Student: The target is a bacterial PilZ domain-containing protein.

Target sequence: MPQGYESERREFVRVKTSLSIRYKFLNQSGDDFDEKIYEGVTQNLSGGGLLLTGKIPDLGWIPDLLMQKIVIGVNIMLPDSPEPIKALTRVAWAEAFEEGSGKFAFGLMFREITKEAQDKIFRFIIKSKMPS

Starting nanobody sequence: QVQLQESGGGLVQAGGSLRLSCAVSGSISGLILMDWYRQAPGKQRELVASLLRIGITAYADSVKGRFTITRDNAKNTVYLQMNSLKPEDTAVYYCHALFRNPARKYTVDSYWGQGTQVTVSS

The two are predicted to dock like this:
């Protein structure tokens, strides 16, 4: 059975606001594919990945993202962490958010993330699910 | 409930062609994309071709220029036209569809077919 990134993202983050994401497009070696840093958001963060909503300046990059020739480095801004969570992700899927806007939703799976960073994500998710 | 049914696999000589079909039954509301994957014996399943709802296509390098993914919206069917087939294309081919979950915001659901065997003899 093939593993679907989406089925493993059943944990949902309950947050009052969207989390800020800063991201870059990279080649497979981790060097810049594009020099610009982009800003986006996520409302769905798990230990295995995140949903990124953000702009892509060239729709011609989508095939290479889907085939993982281009990957995405992300900085995730957790509200109770002074430093961003850094991770390298691969694109599992993409959907146009609005036609003509250049906005896309990307299902991202963590490709490289430290154990400490993953633990911070898990603690944030658990805290967000607990009634207070 | 969405179900996917692949067809069109079989045995073909190298250099030949096959067209795989994947029919979607049930509602296509919320469809994001459809893909073809393949898995050869002893290998991990790999993405072969992807087609987004908005018409963008993507292909693995090993099949680019030989395979074409298309959609017939009237039949809710996606096709994989496979030309210039090589023995290395021998695998079970799986149709995959991704849908937005209508009940859980920011969640998606995956659906898979049972697979169809493609065998390319040398």

Tutor: The structures and outcomes are computed rather than measured, with each change in binding reflecting how a structure prediction model scores that variant's interface.

Student: Numbering straight along each chain, the binder's Thr107 lies in CDR3 and rests against target Phe12. What does T107Y do?

Tutor: The score is about level, so the starting design remains our baseline. Tyr107 lies against target Arg14 instead, apparently trading one contact for another of similar worth.

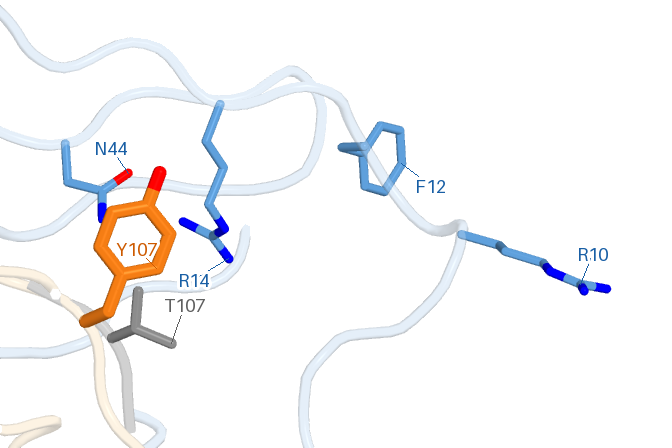
T107Y, with the old side chain in gray, the new one in orange, and target Arg10, Phe12, Arg14 and Asn44 in blue. Here and below, any dashes link polar atoms that lie close in one sampled model; a bond that most other predictions lack is treated as absent in the text.

Student: Next door, Tyr106 contacts target Gln43 and Leu51, and its backbone hydrogen-bonds to Asn44. How does Y106G fare?

Tutor: It roughly ties with the baseline and is not kept. Gly106 only grazes target Phe12, Asn44 and Leu51, which suggests that the ring contributes less than its contacts imply.

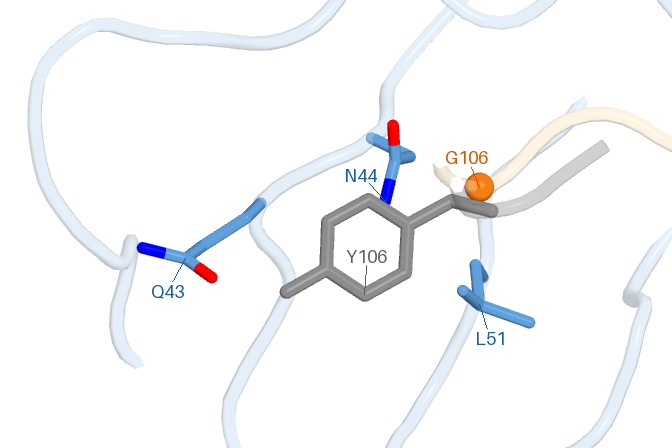
Y106G beside target Gln43, Asn44 and Leu51.

Student: In CDR2, Ser50 brushes target Leu66 and Met67. What about S50D?

Tutor: That design is far inferior by the score, and the model cannot place the binder with confidence. A likely reason is the cost of burying a carboxylate beside nonpolar side chains, which cannot replace the water it gives up.

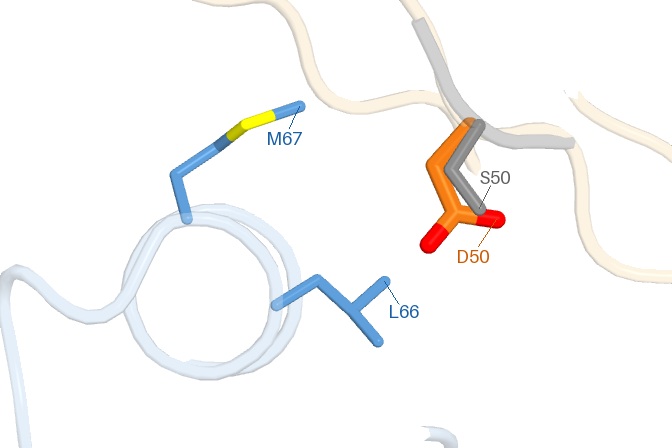
S50D laid onto the baseline pose, with target Leu66 and Met67.

Student: Ile32 in CDR1 touches target Glu95, and Thr107 touches target Phe12. What happens with I32V+T107L?

Tutor: By the score, the pair is inferior. Val32 sits against target Trp93, Leu107 hardly reaches target Arg10, and the binder's Tyr106 loses its backbone hydrogen bond to target Asn44. That loss may matter, but neither substitution can be blamed individually.

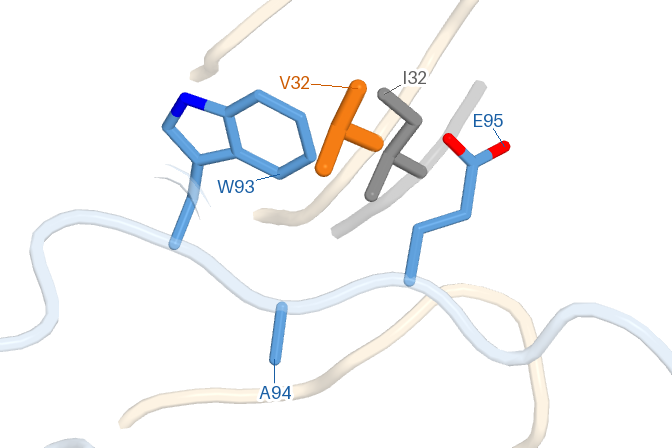
I32V near target Trp93, Ala94 and Glu95.

Student: Arg104 in CDR3 has no consistent contact with the target. How does R104D compare?

Tutor: It is superior by the score and becomes the baseline. Asp104 lies against target Arg14 and forms a salt bridge with it. The pose also shifts, and the binder's Arg53 gains a salt bridge to target Glu95. Reversing the charge plausibly turns repulsion near Arg14 into attraction.

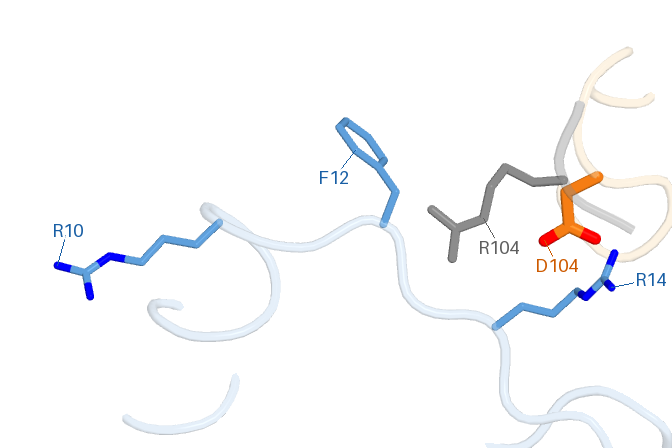
R104D with target Arg10, Phe12 and Arg14.

Student: Ile56 in CDR2 nestles against target Ile62 and Pro63. What does I56V do?

Tutor: The result is far inferior by the score. Val56 still meets both residues, so the contacts do not explain the drop. Perhaps isoleucine's extra carbon gives a closer fit against this helix.

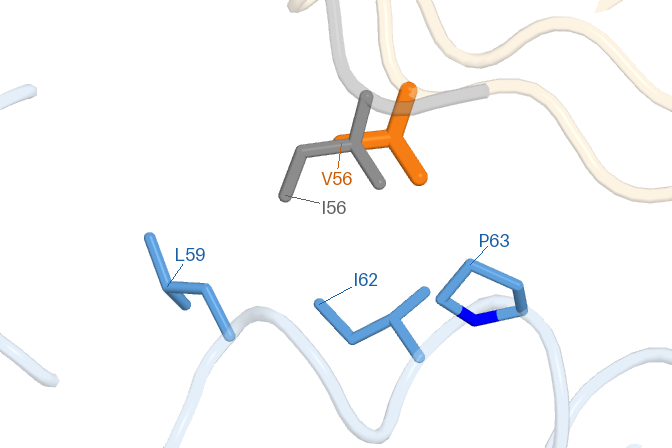
I56V beside target Leu59, Ile62 and Pro63.

Student: And I56F+R100E? That changes the same isoleucine along with CDR3's Arg100, which forms a salt bridge with target Glu95.

Tutor: This design scores as far inferior to the baseline. The binder adopts a different pose, with Phe56 against target Arg123 and Lys127, and Glu100 paired with target Lys115. The ring may crowd the original site, or the new acid may repel Glu95, but the two effects cannot be separated here.

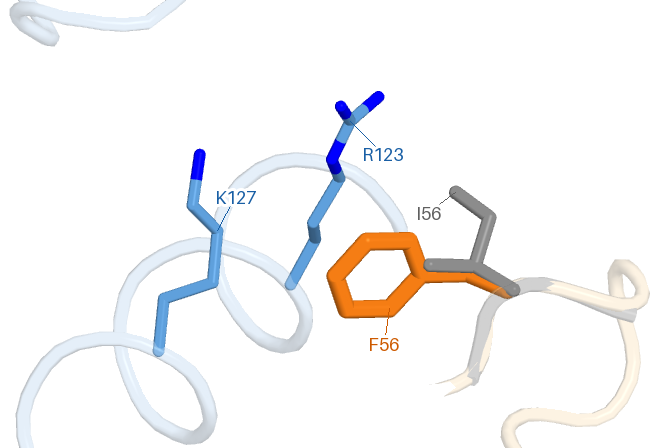
I56F with target Arg123 and Lys127, the old binder laid onto the new pose.

Student: Leu52 in CDR2 contacts target Leu66 and Ala94. What comes of L52I?

Tutor: It is far inferior by the score, and no reliable pose emerges. Isoleucine is the same size as leucine but branches nearer the backbone, which may fit poorly among this baseline's neighboring side chains.

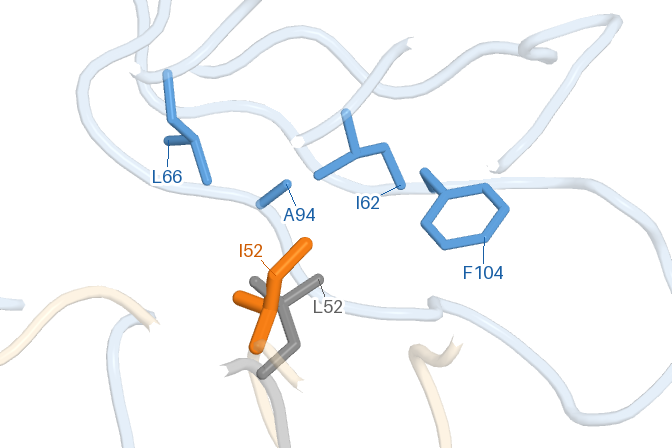
L52I among target Ile62, Leu66, Ala94 and Phe104.

Student: Leu98 in CDR3 leans on target Trp93. How about L98V?

Tutor: The score rates it superior, so it joins R104D in the baseline. Val98 keeps the Trp93 contact, and the binder's Arg45 now meets target Tyr5. A shorter side chain may let the binder settle more comfortably around the tryptophan.

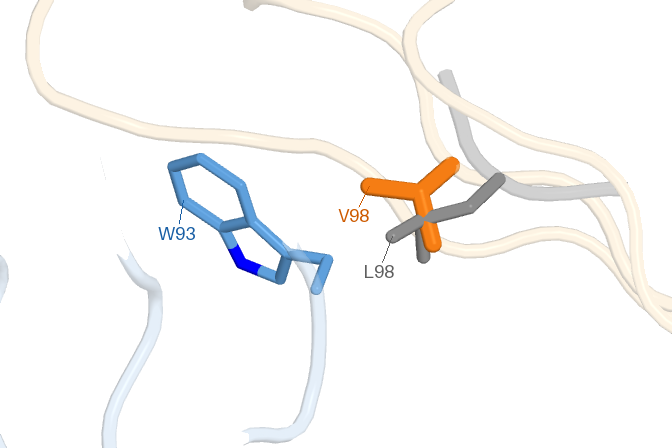
L98V next to target Trp93.

Student: Leu33 in CDR1 also rests on target Trp93. What does L33Y give?

Tutor: A design far inferior by the score, with the binder's placement left uncertain. Aromatic rings can stack on tryptophan, but there is probably too little room for one here.

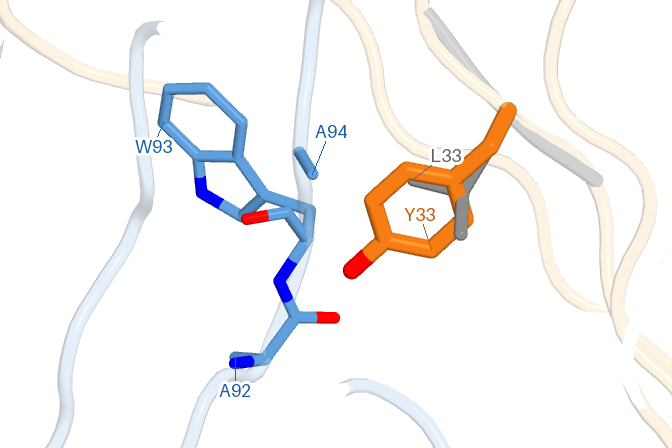
L33Y laid onto the baseline pose, with target Ala92, Trp93 and Ala94.

Student: Back at Ile56, against target Ile62 and Pro63, what about I56P?

Tutor: By the score it is far inferior, and the model finds no convincing pose. Proline has a shorter reach and constrains the backbone, so it may both spoil the fit and distort CDR2.

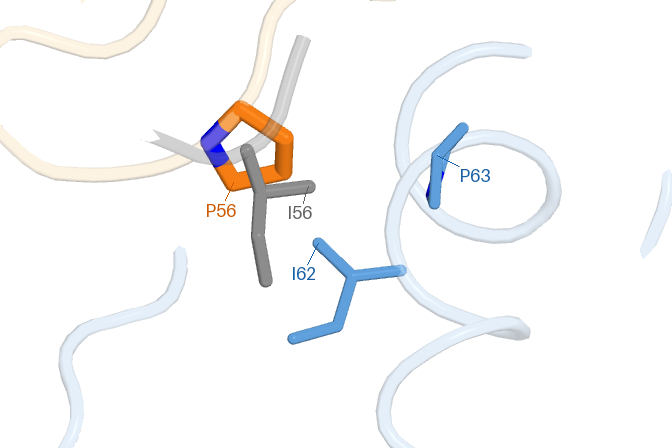
I56P beside target Ile62 and Pro63.

Student: The baseline's Val98 touches target Trp93. How does V98D do?

Tutor: Its score is essentially unchanged, and valine stays. Asp98 only skims target Ala92 and Trp93, and the binder's Arg45 loses target Tyr5. Since valine outdoes leucine and aspartate matches valine, small size may count for more here than nonpolar character.

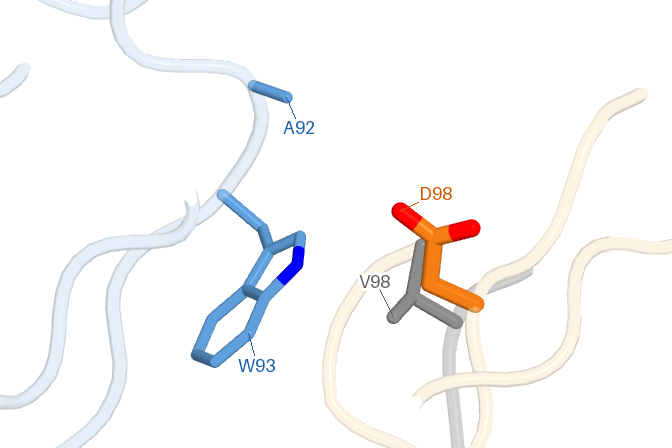
V98D near target Ala92 and Trp93.

Student: In this baseline, Thr107 makes only light contact with target Arg14 and Asn44. What does T107S change?

Tutor: The two designs are comparable by the score, so threonine remains. Ser107 hydrogen-bonds to target Asn44, while the contact between binder Arg45 and target Tyr5 disappears. As with tyrosine, the position seems tolerant.

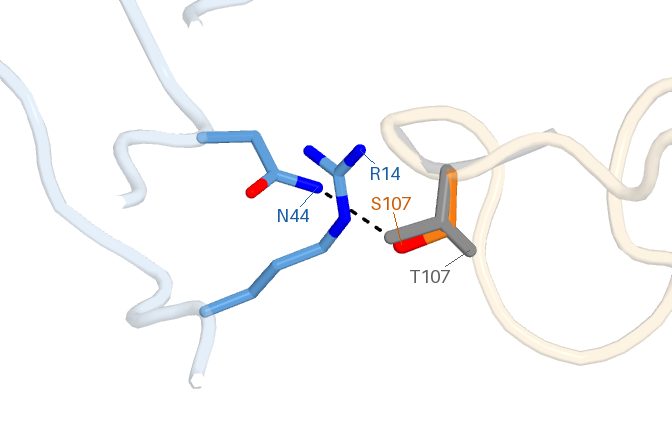
T107S with target Arg14 and Asn44.

Student: Tyr59 in CDR2 just reaches target Met67. And Y59E?

Tutor: It is neither superior nor inferior by the score, and the baseline stands. Glu59 has the same glancing contact, and binder Arg45 again leaves target Tyr5. Position 59 is probably too peripheral to matter much.

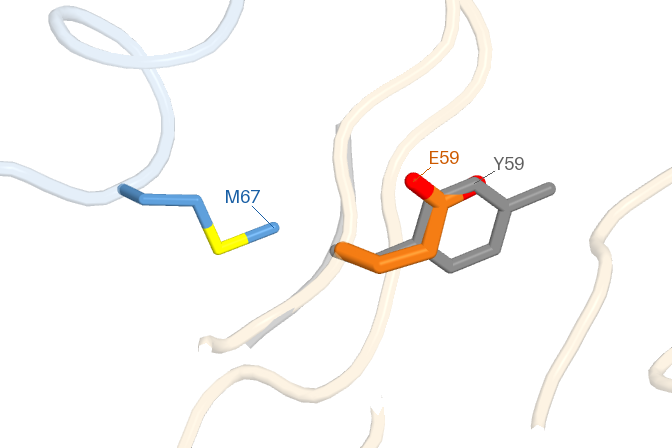
Y59E beside target Met67.

Student: Ile54 in CDR2 sits against target Ala96 and Phe104. What happens with I54E?

Tutor: The score marks it as far inferior, and there is no dependable pose. Glutamate presumably removes nonpolar packing and puts a charge on a patch that cannot accommodate it.

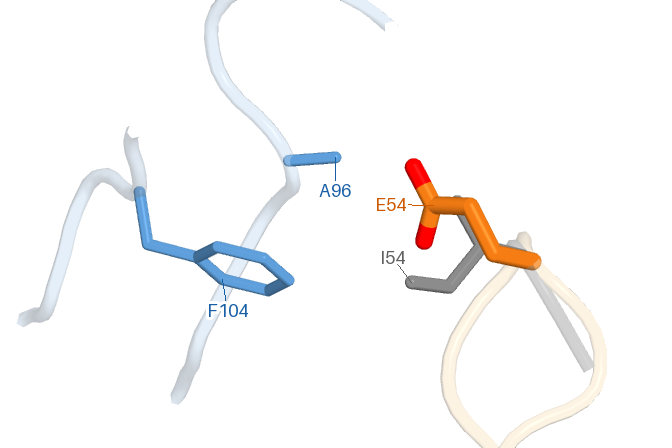
I54E laid onto the baseline pose, with target Ala96 and Phe104.

Student: What if Leu33, on target Trp93, is changed by L33W?

Tutor: That is far inferior by the score, with no trustworthy placement of the binder. Together with the tyrosine result, it suggests that bulky rings do not fit at position 33.

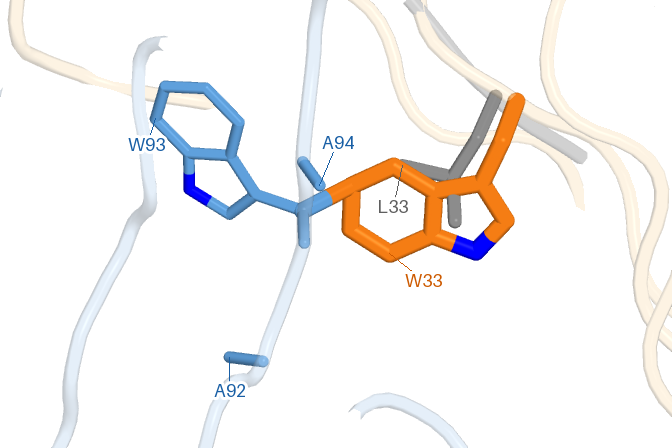
L33W near target Ala92, Trp93 and Ala94.

Student: Leu33 contacts target Trp93, and Leu52 contacts target Leu66 and Ala94. How does L33Q+L52I fare?

Tutor: It is superior by the score and becomes the baseline. Gln33 still lies on Trp93 and adds hydrogen bonds to the backbone of target Ala92 and Ala94. Ile52 lightly touches target Ile62, Leu66, Ala94 and Phe104, and the binder's Arg53 now presses against target Glu95.

A slender side chain ending in an amide plausibly suits the exposed backbone of this strand. Yet L33Q never appears alone, and L52I alone is far inferior on an earlier baseline, so the credit belongs to the pair. The effect of isoleucine seems to depend on its surroundings.

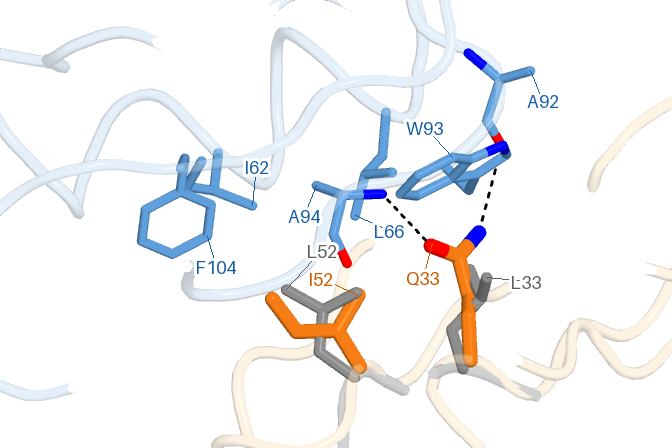
L33Q+L52I with target Ile62, Leu66, Ala92, Trp93, Ala94 and Phe104.

Student: Which design is best overall?

Tutor: The one carrying L33Q+L52I+L98V+R104D. It is far superior to the start by the score, and its interface is predicted with confidence.

Its sequence: QVQLQESGGGLVQAGGSLRLSCAVSGSISGLIQMDWYRQAPGKQRELVASLIRIGITAYADSVKGRFTITRDNAKNTVYLQMNSLKPEDTAVYYCHAVFRNPADKYTVDSYWGQGTQVTVSS

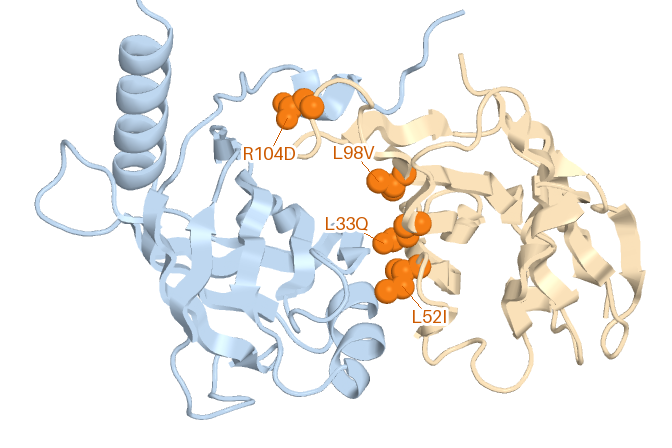
The whole final complex, with the target in pale blue, the binder in pale orange, and side chains that differ from the start as orange spheres.

Student: What does this target want from a binder?

Tutor: The predictions favor a close fit in two regions. One is the target strand around Trp93, which the binder covers with Ile32, Gln33, Val98 and Val108. They favor a small side chain at 98, and a glutamine at 33 that reaches the strand's backbone, accompanied by Ile52.

The other is the nonpolar surface formed by target Ile62, Pro63, Leu66, Met67 and Phe104, met by the binder's Leu47, Ile54, Ile56 and Ala58. Here the predictions favor keeping isoleucine at 54 and 56, and the small, neutral Ser50.

Around these regions, charges pair up: binder Arg53 and Arg100 with target Glu95, and binder Asp61 with target Lys69. Aspartate is favored over arginine at 104, although its bridge to target Arg14 is not among the final design's main contacts. Binder positions 59, 106 and 107 tolerate the single substitutions tried.

For predicted binding, avoid large rings at 33, acids at 50 or 54, and valine or proline at 56, and judge any substitution at 52 together with its neighbors.